# Tuning a minibinder against a bacterial hydrolase

The target is a bacterial alpha/beta fold hydrolase, possibly a single domain of a larger protein. The binding site is a largely hydrophobic surface of helices and loops, bordered by arginines.

Target sequence: MAEDVVRLMDHLGVARAHVVGYSLGGMIAMRVLTDHPDRVLSGTLAGMGLFREGSPLQEFWGRIPARPGGRTAAACMRAVGALAVTEDAVRAIRAPVEVIVGDRDPVRRLYVTPLAVVRPDWRIVELEDAGHLNAIMKPAFRSEIRGWLDRQAGDRPRSP

Starting binder, a 94-residue helical minibinder: GRRDDDDDEEEREEIEFLIFVLERMREFAEEREGDEDGNDFAIFALALAAFFNLFRGLRDIAIMIASDLIDNGGDGRRALRKILARLRRRARRQ

The predicted pose of the binder on its target:
Amino acid sequence: MAEDVVRLMDHLGVARAHVVGYSLGGMIAMRVLTDHPDRVLSGTLAGMGLFREGSPLQEFWGRIPARPGGRTAAACMRAVGALAVTEDAVRAIRAPVEVIVGDRDPVRRLYVTPLAVVRPDWRIVELEDAGHLNAIMKPAFRSEIRGWLDRQAGDRPRSP
Amino acid sequence: GRRDDDDDEEEREEIEFLIFVLERMREFAEEREGDEDGNDFAIFALALAAFFNLFRGLRDIAIMIASDLIDNGGDGRRALRKILARLRRRARRQ
């Protein structure tokens, strides 16, 4: 999954990019940050945090037998288990990272709190009145990401 | 036609596997009864299941999962049980 992001970047001729991901996309973004640090300008981890060995979802996937099939939801769900990262890999990230999570999203306690232990230097933005399914529809979600990306561009044009 | 029969059988196989996975989620969450992590796991796992079914083009299943999750307000274990019951009824009709 993370390799497909890099392949797309290669196809488009993009050497480095800001990576933004929500939920599953946040797990993929973390893998891009850890596995391809030379290809990222910054990361936005939204609706996700530290998915590591021993996380409840990782433990759950360990109970599900492998099943072949390229078009099934099962194959996609099994591939999620392979997105786990180590704490040391997360500690090694040098790119700027922002974390966004809804204040009623269980991801906050399950994955963002442990992430804050590993990277207390990363800013965490909590969206008010937001759960896992509706956070992306909040205006504050889009405006936070836009403002973050503007700050990461370092663009201070002389224009008005 | 025969392609319609192949599509129906492929959907039935996907529903049966989804039932299998969700039953394992229910067992996993119930092993942690009285633990906030178990209920929070159930909520998050259902949200992921809804997203995966959207990517597979099983839109009505994805909407059913999301709707039941919302309707059961914070009780992920109850949502799991209701979704399993609906999926089992759907599988029997085929």
């Amino acid at each position: 999954m993370a390799e497909d992001v890099v392949r797309l970047m290669d196809h488009l001729g993009v050497a480095r990019a800001h990576v933004v991901g929500y939920s599953l996309g946040g797990m993929i973004a973390m893998r891009v940050l850890t596995d391809h640090p030379d290809r990222v300008l910054s990361g936005t981890l939204a609706g996700m945090g530290l998915f590591r060995e021993g996380s409840p979802l990782q433990e759950f996937w360990g109970r599900i037998p492998a099943r072949p099939g390229g078009r099934t939801a099962a194959a996609c769900m099994r591939a999620v288990g392979a997105l786990a990262v180590t704490e040391d890999a997360v500690r090694a990230i040098r790119a700027p990272v922002e974390v966004i999570v809804g204040d009623r999203d269980p991801v906050r306690r399950l994955y963002v709190t442990p992430l804050a232990v590993v990277r207390p230097d990363w800013r965490i933005v909590e969206l008010e009145d937001a759960g896992h399914l509706n956070a992306i529809m909040k205006p504050a979600f889009r405006s936070e990401i836009r403002g973050w990306l503007d700050r990461q561009a370092g663009d201070r044009p002389r224009s008005p | 036609g025969r392609r319609d029969d192949d599509d129906d059988e492929e959907e039935r196989e996907e529903i049966e596997f989804l039932i299998f996975v969700l039953e394992r989620m229910r067992e996993f969450a119930e092993e942690r009864e009285g633990d906030e992590d178990g209920n929070d796991f159930a909520i998050f796992a259902l949200a992921l299941a809804a997203f995966f079914n959207l990517f597979r083009g099983l839109r009505d299943i994805a909407i059913m999962i999301a709707s039941d999750l919302i309707d059961n307000g914070g009780d992920g274990r109850r949502a799991l049980r209701k979704i399993l019951a609906r999926l089992r009824r759907r599988a029997r009709r085929q």

The binder's first helix lies along target F60, I64 and P65, while its second reaches from target P106 and R109 past H132 and L133 to M77 and V80. Each variant is compared with the baseline, meaning the best design so far. Every structure and outcome here is a computed estimate, and none has been measured.

## 1. F28M/I43M

Q: Is F28M/I43M predicted to improve binding, or is it a liability?

A: It's a predicted liability. In the baseline, binder F28 on helix 1 rests against target E59, F60 and R63, and I43 on helix 2 touches target P106. The variant cannot be placed reliably on the target. Flexible methionines may fit less well than a ring and a branched chain, but we can't tell which substitution matters.

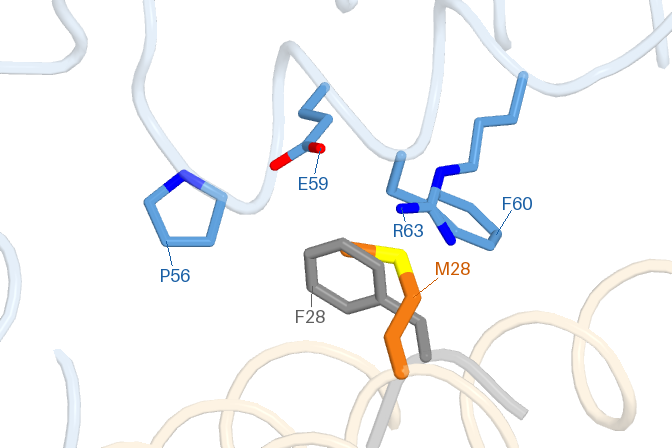
F28M beside target P56, E59, F60 and R63, with the old side chain gray, the new one orange and target residues blue. In every panel, a dashed line is a polar contact in that particular model; only those that persist from model to model count as bonds in the text.

## 2. A42I

Q: Should we expect A42I to bind worse than the baseline?

A: No, it should bind better, according to the model. Neither side chain at this helix 2 position has a steady target contact, though binder V21 now reaches target I64. The larger isoleucine may act indirectly, by adjusting the binder's own packing. A42I joins the baseline.

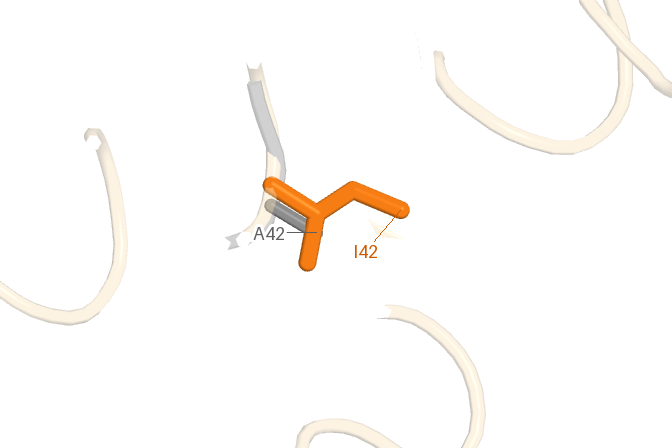
A42I, with no target residue close enough to draw.

## 3. D37E

Q: Is the D37E variant predicted to be worse at binding than the baseline?

A: No, they're comparable in the model. Binder D37, early in helix 2, forms a salt bridge with target R109. The longer glutamate gives it up and only grazes target P56 and L110, while binder V21 loses target I64. That salt bridge appears dispensable, but with no gain, D37 stays.

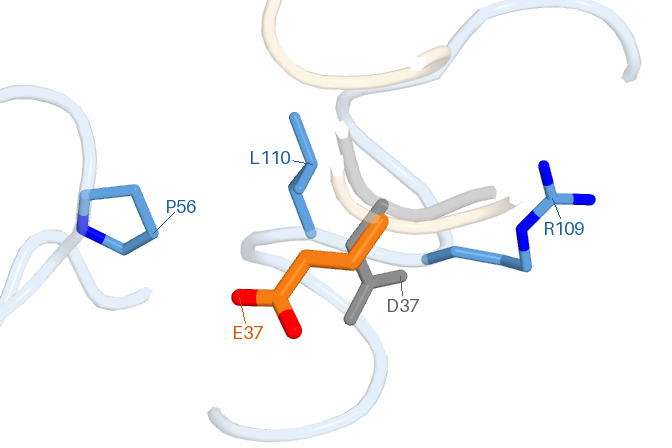
D37E with target P56, R109 and L110.

## 4. F41Y/F52L

Q: Does F41Y/F52L outperform the baseline in predicted binding?

A: No, it underperforms. On helix 2, binder F41 lies against target P56, L57 and F60; tyrosine keeps P56 and trades the others for L110. Farther along, binder F52 covers target C76, M77 and V80, whereas leucine meets L24 and M77. Binder R24 and F28 also lose contacts. Either the added hydroxyl or the missing ring could be responsible, and both are dropped.

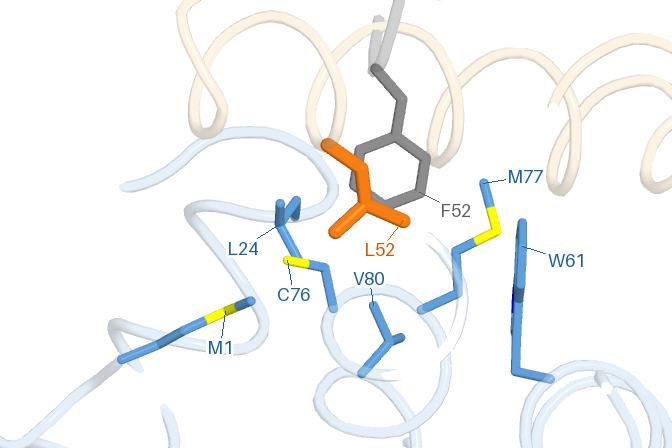
F52L with target L24, C76, M77 and V80.

## 5. D37N

Q: Is the target expected to be bound less tightly after D37N?

A: No, about equally tightly. Neutral asparagine loses the salt bridge to target R109 and leans on target L110 instead. As with D37E, little seems to depend on that bridge, perhaps because binder D40 can also pair with R109. The baseline is unchanged.

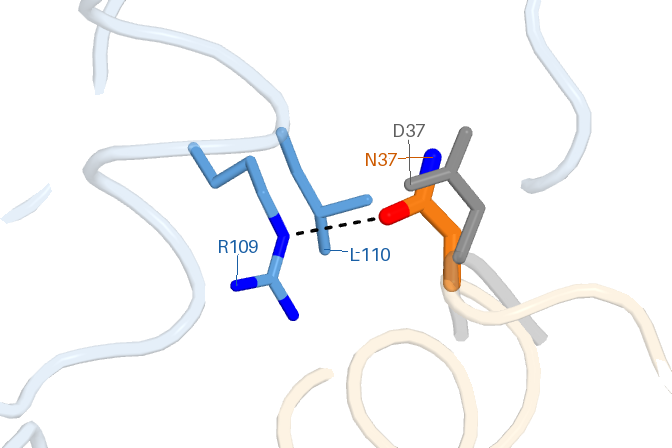
D37N with target R109 and L110.

## 6. I43R/D71E

Q: Does I43R/D71E help or hurt predicted binding?

A: It helps. Binder R43 preserves isoleucine's contact with target P106 and adds a hydrogen bond to the backbone of target R104. Arginine suits such a spot, with a stem that can pack and a tip that donates hydrogen bonds. Binder position 71, on helix 3, has no steady target contact before or after. The new bond is a plausible explanation, although neither substitution is tested alone. Both are kept.

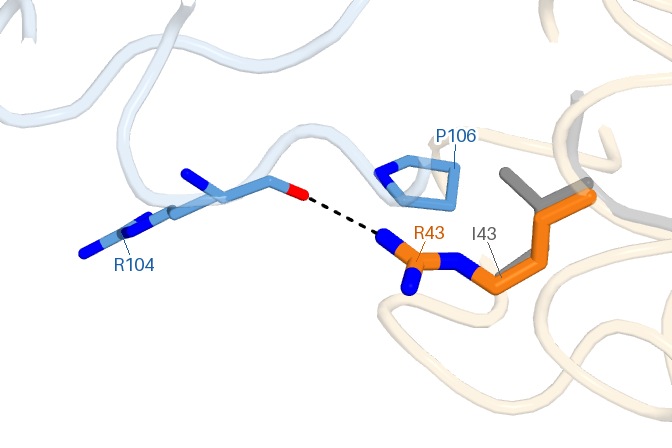
I43R with target R104 and P106.

## 7. E10P/V21L

Q: Should E10P/V21L bind worse than the baseline, going by the prediction?

A: Yes, worse. Binder E10 only brushes target R71, and proline makes no steady contact. Binder L21 meets target F60 and I64, just as valine does. Elsewhere some contacts form, but binder F17 loses target A74, and A47 loses target H132 and L133. Proline may disturb helix 1, or leucine's bulk may shift the fit. Neither is kept.

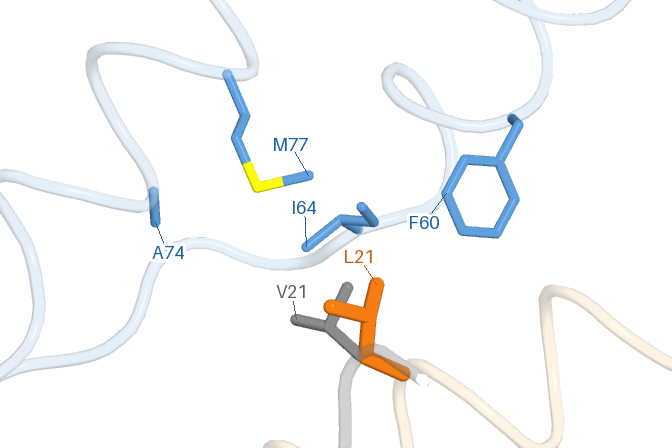
V21L with target F60, I64, A74 and M77.

## 8. M25I/D40Y

Q: Is M25I/D40Y a worse binder than the baseline in the model?

A: Yes, worse. Binder position 25 on helix 1 touches target F60 either way. On helix 2, Y40 retains contact with target P106 and L110 but merely rests against R109, where D40 forms a salt bridge. Binder E36 also loses its backbone hydrogen bond to R109. Weaker polar pairing there may explain the result, though M25I could contribute. The baseline stands.

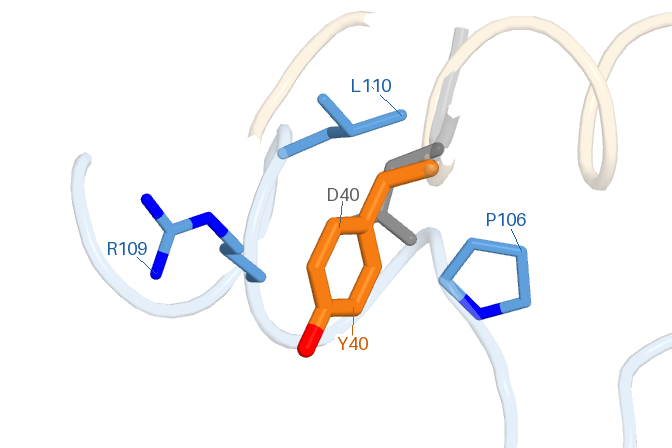
D40Y with target P106, R109 and L110.

## 9. E31Q/F52L

Q: Is E31Q/F52L predicted to outperform the baseline?

A: No, it falls short. Neutralizing binder E31 on helix 1 removes its salt bridge with target R63. Binder F52 spans target L24, C76, M77 and V80 in this baseline, while leucine scarcely reaches L24. Both variants containing F52L fare worse, hinting that this patch wants a large ring, but each carries another substitution. E31 and F52 remain.

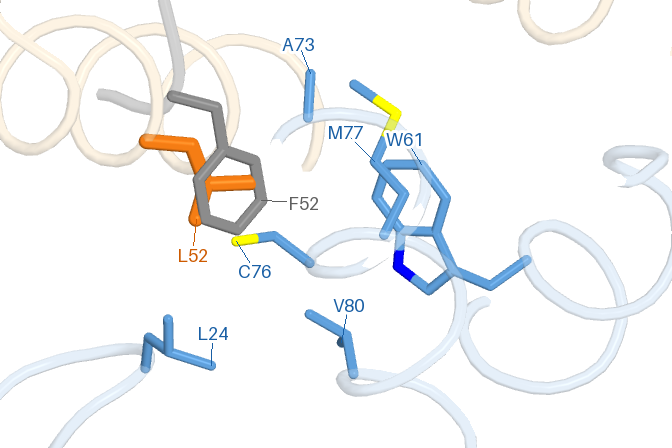
F52L with target L24, C76, M77 and V80.

## 10. F51L

Q: Will the modelled hold on the target loosen after F51L?

A: Yes, it's predicted to loosen. Neither phenylalanine nor leucine at this helix 2 position makes a steady target contact, so the contacts don't explain the result. F51 stays.

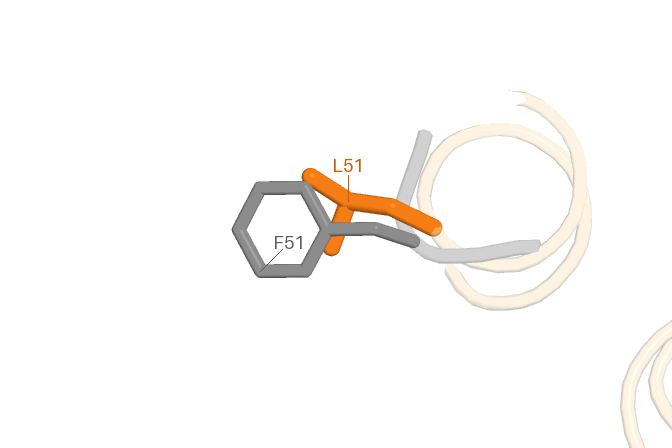
F51L, with no target residue near enough to show.

## 11. V21L/R56K

Q: Is V21L/R56K an improvement or a liability for predicted binding?

A: It's a large liability. Binder L21 again keeps target F60 and I64. Binder R56 on helix 2, despite the like charge of target R71, hydrogen-bonds to that residue's backbone and packs against target T72 and A73. Lysine holds none of these, suggesting that arginine's shape matters beyond its charge. However, binder F17 loses target A74 in both V21L variants, so leucine may share the blame. Both are discarded.

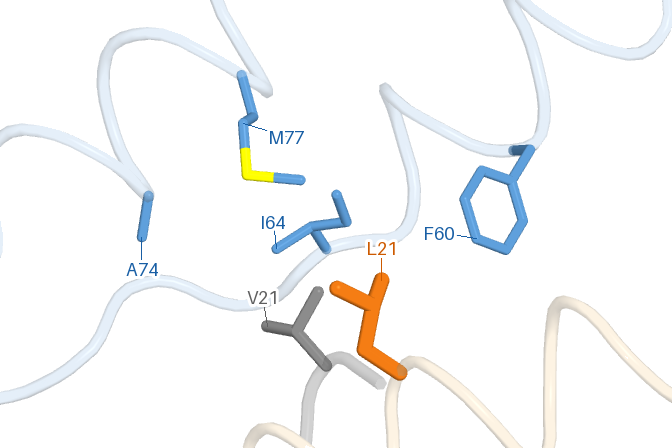
V21L with target F60, I64, A74 and M77.

## 12. L48F

Q: Would we expect L48F to bind worse than the baseline?

A: Yes, the prediction is worse. In the middle of helix 2, binder L48 touches target L57, while phenylalanine reaches target L24 and V80 instead. Binder F51 gains target Y22 and H132, but F44 loses target M27 and F52 loses V80. The ring may be displacing its neighbors on an already aromatic face. The baseline keeps L48.

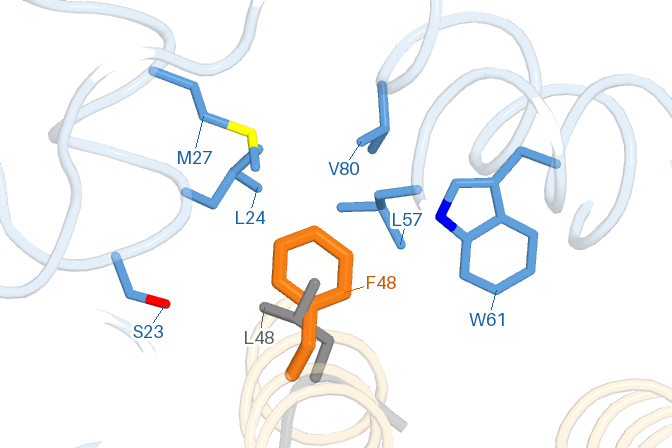
L48F with target L24, M27, L57, W61 and V80.

## 13. F41Q/L48F

Q: Is F41Q/L48F predicted to be worse at binding than the baseline?

A: No, it's better. Binder Q41 keeps target P56 and L57 and exchanges F60 for L110. Binder F48 again leaves L57 for target L24 and V80, and now reaches W61 too. Binder F28 moves from target E59 and R63 onto L57, and the E31 salt bridge with target R63 disappears.

Since L48F alone fares worse, F41Q makes the difference here, perhaps because a slimmer side chain lets the new ring settle. F41Q is untested without L48F. Both enter the baseline.

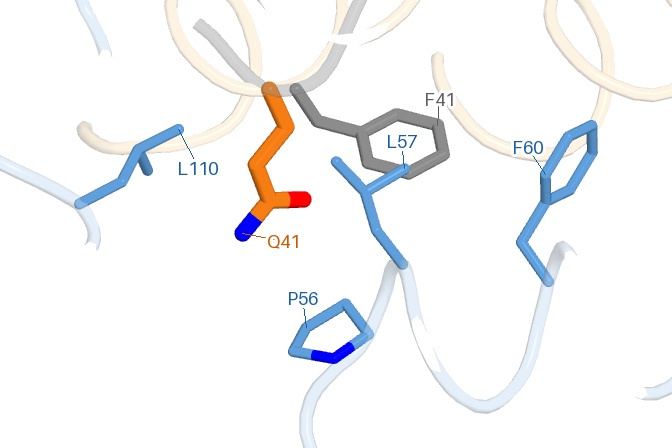
F41Q with target P56, L57, F60 and L110.

## 14. A47N

Q: Does A47N beat the baseline in modelled binding?

A: No, it underperforms badly. Binder A47 on helix 2 sits against target H132 and L133, and asparagine keeps only H132. Binder F17 loses target R67 and G70, and Q41 loses target L57. New salt bridges to target R63 and R71 don't compensate. A larger, polar side chain probably fits poorly in this snug spot, so A47 stays.

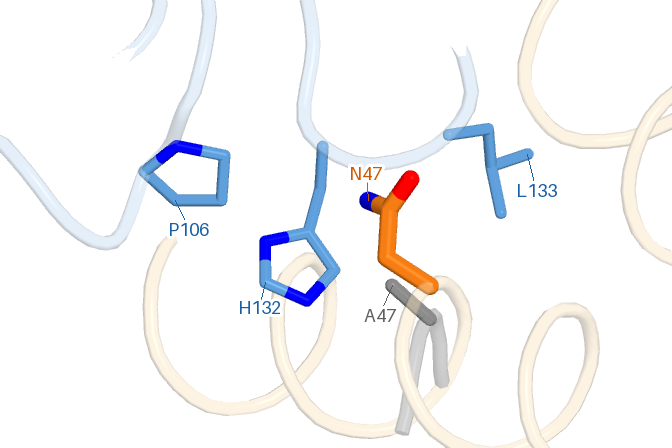
A47N with target P106, H132 and L133.

## 15. F51L

Q: Is the target predicted to be bound less tightly after F51L on the current baseline?

A: No, more tightly. Binder F51 now contacts target Y22, H132 and L133, while leucine touches only L133, which binder I70 no longer reaches. Those losses don't explain the gain. The same substitution fares worse before F41Q/L48F, so one possibility is that a smaller side chain helps only once F48 crowds this face. F51L is kept.

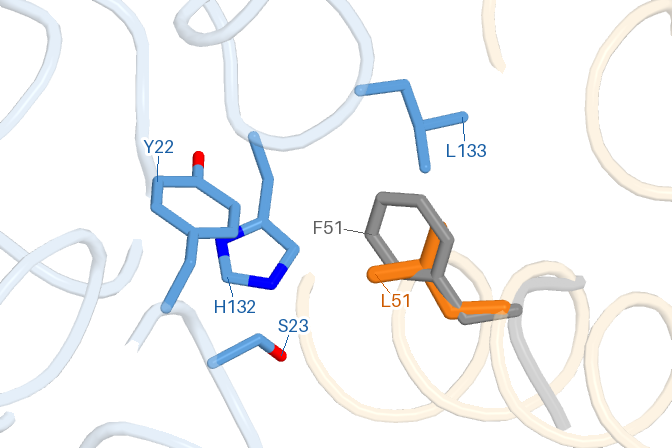
F51L with target Y22, S23, H132 and L133.

## What this target wants

The best design carries F41Q/A42I/I43R/L48F/F51L/D71E. It has a confidently modelled interface and is predicted to bind far better than the start.

Final binder: GRRDDDDDEEEREEIEFLIFVLERMREFAEEREGDEDGNDQIRFALAFAALFNLFRGLRDIAIMIASDLIENGGDGRRALRKILARLRRRARRQ

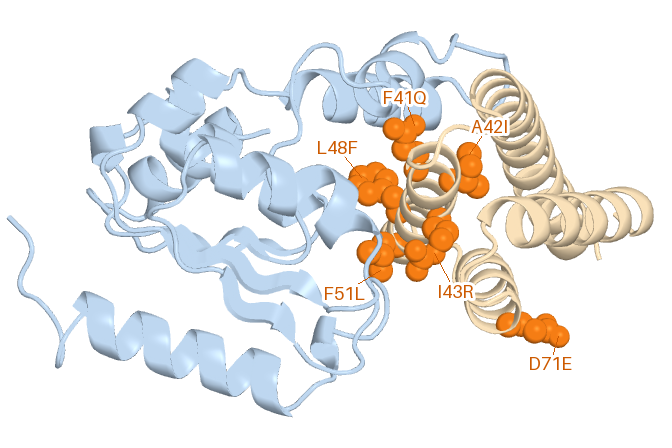
The final complex, with the target pale blue, the binder pale orange and side chains that differ from the start as orange spheres.

The predictions favor a hydrophobic center. On helix 1, binder F17, F20, V21, M25 and F28 cover the target surface around F60, I64 and P65. On helix 2, binder F44 lies among target L57, W61, V107 and Y111, F48 meets target L24, W61 and V80, and F52 meets target A73 and C76. More rings are not always better: binder F48 is favored alongside Q41, and L51 only in that setting. Binder position 47 favors a small alanine against target H132 and L133, and I42 appears to help indirectly.

At the edge, the favored designs have binder R43 bonding to the backbone of target R104, and D40 pairing with target R109. Binder position 37 tolerates aspartate, glutamate or asparagine.

The predictions argue most clearly against asparagine at binder position 47 and against adding F48 while F41 remains. They also suggest avoiding V21L, F52L, R56K, D40Y and F28M, although each appears only alongside another substitution.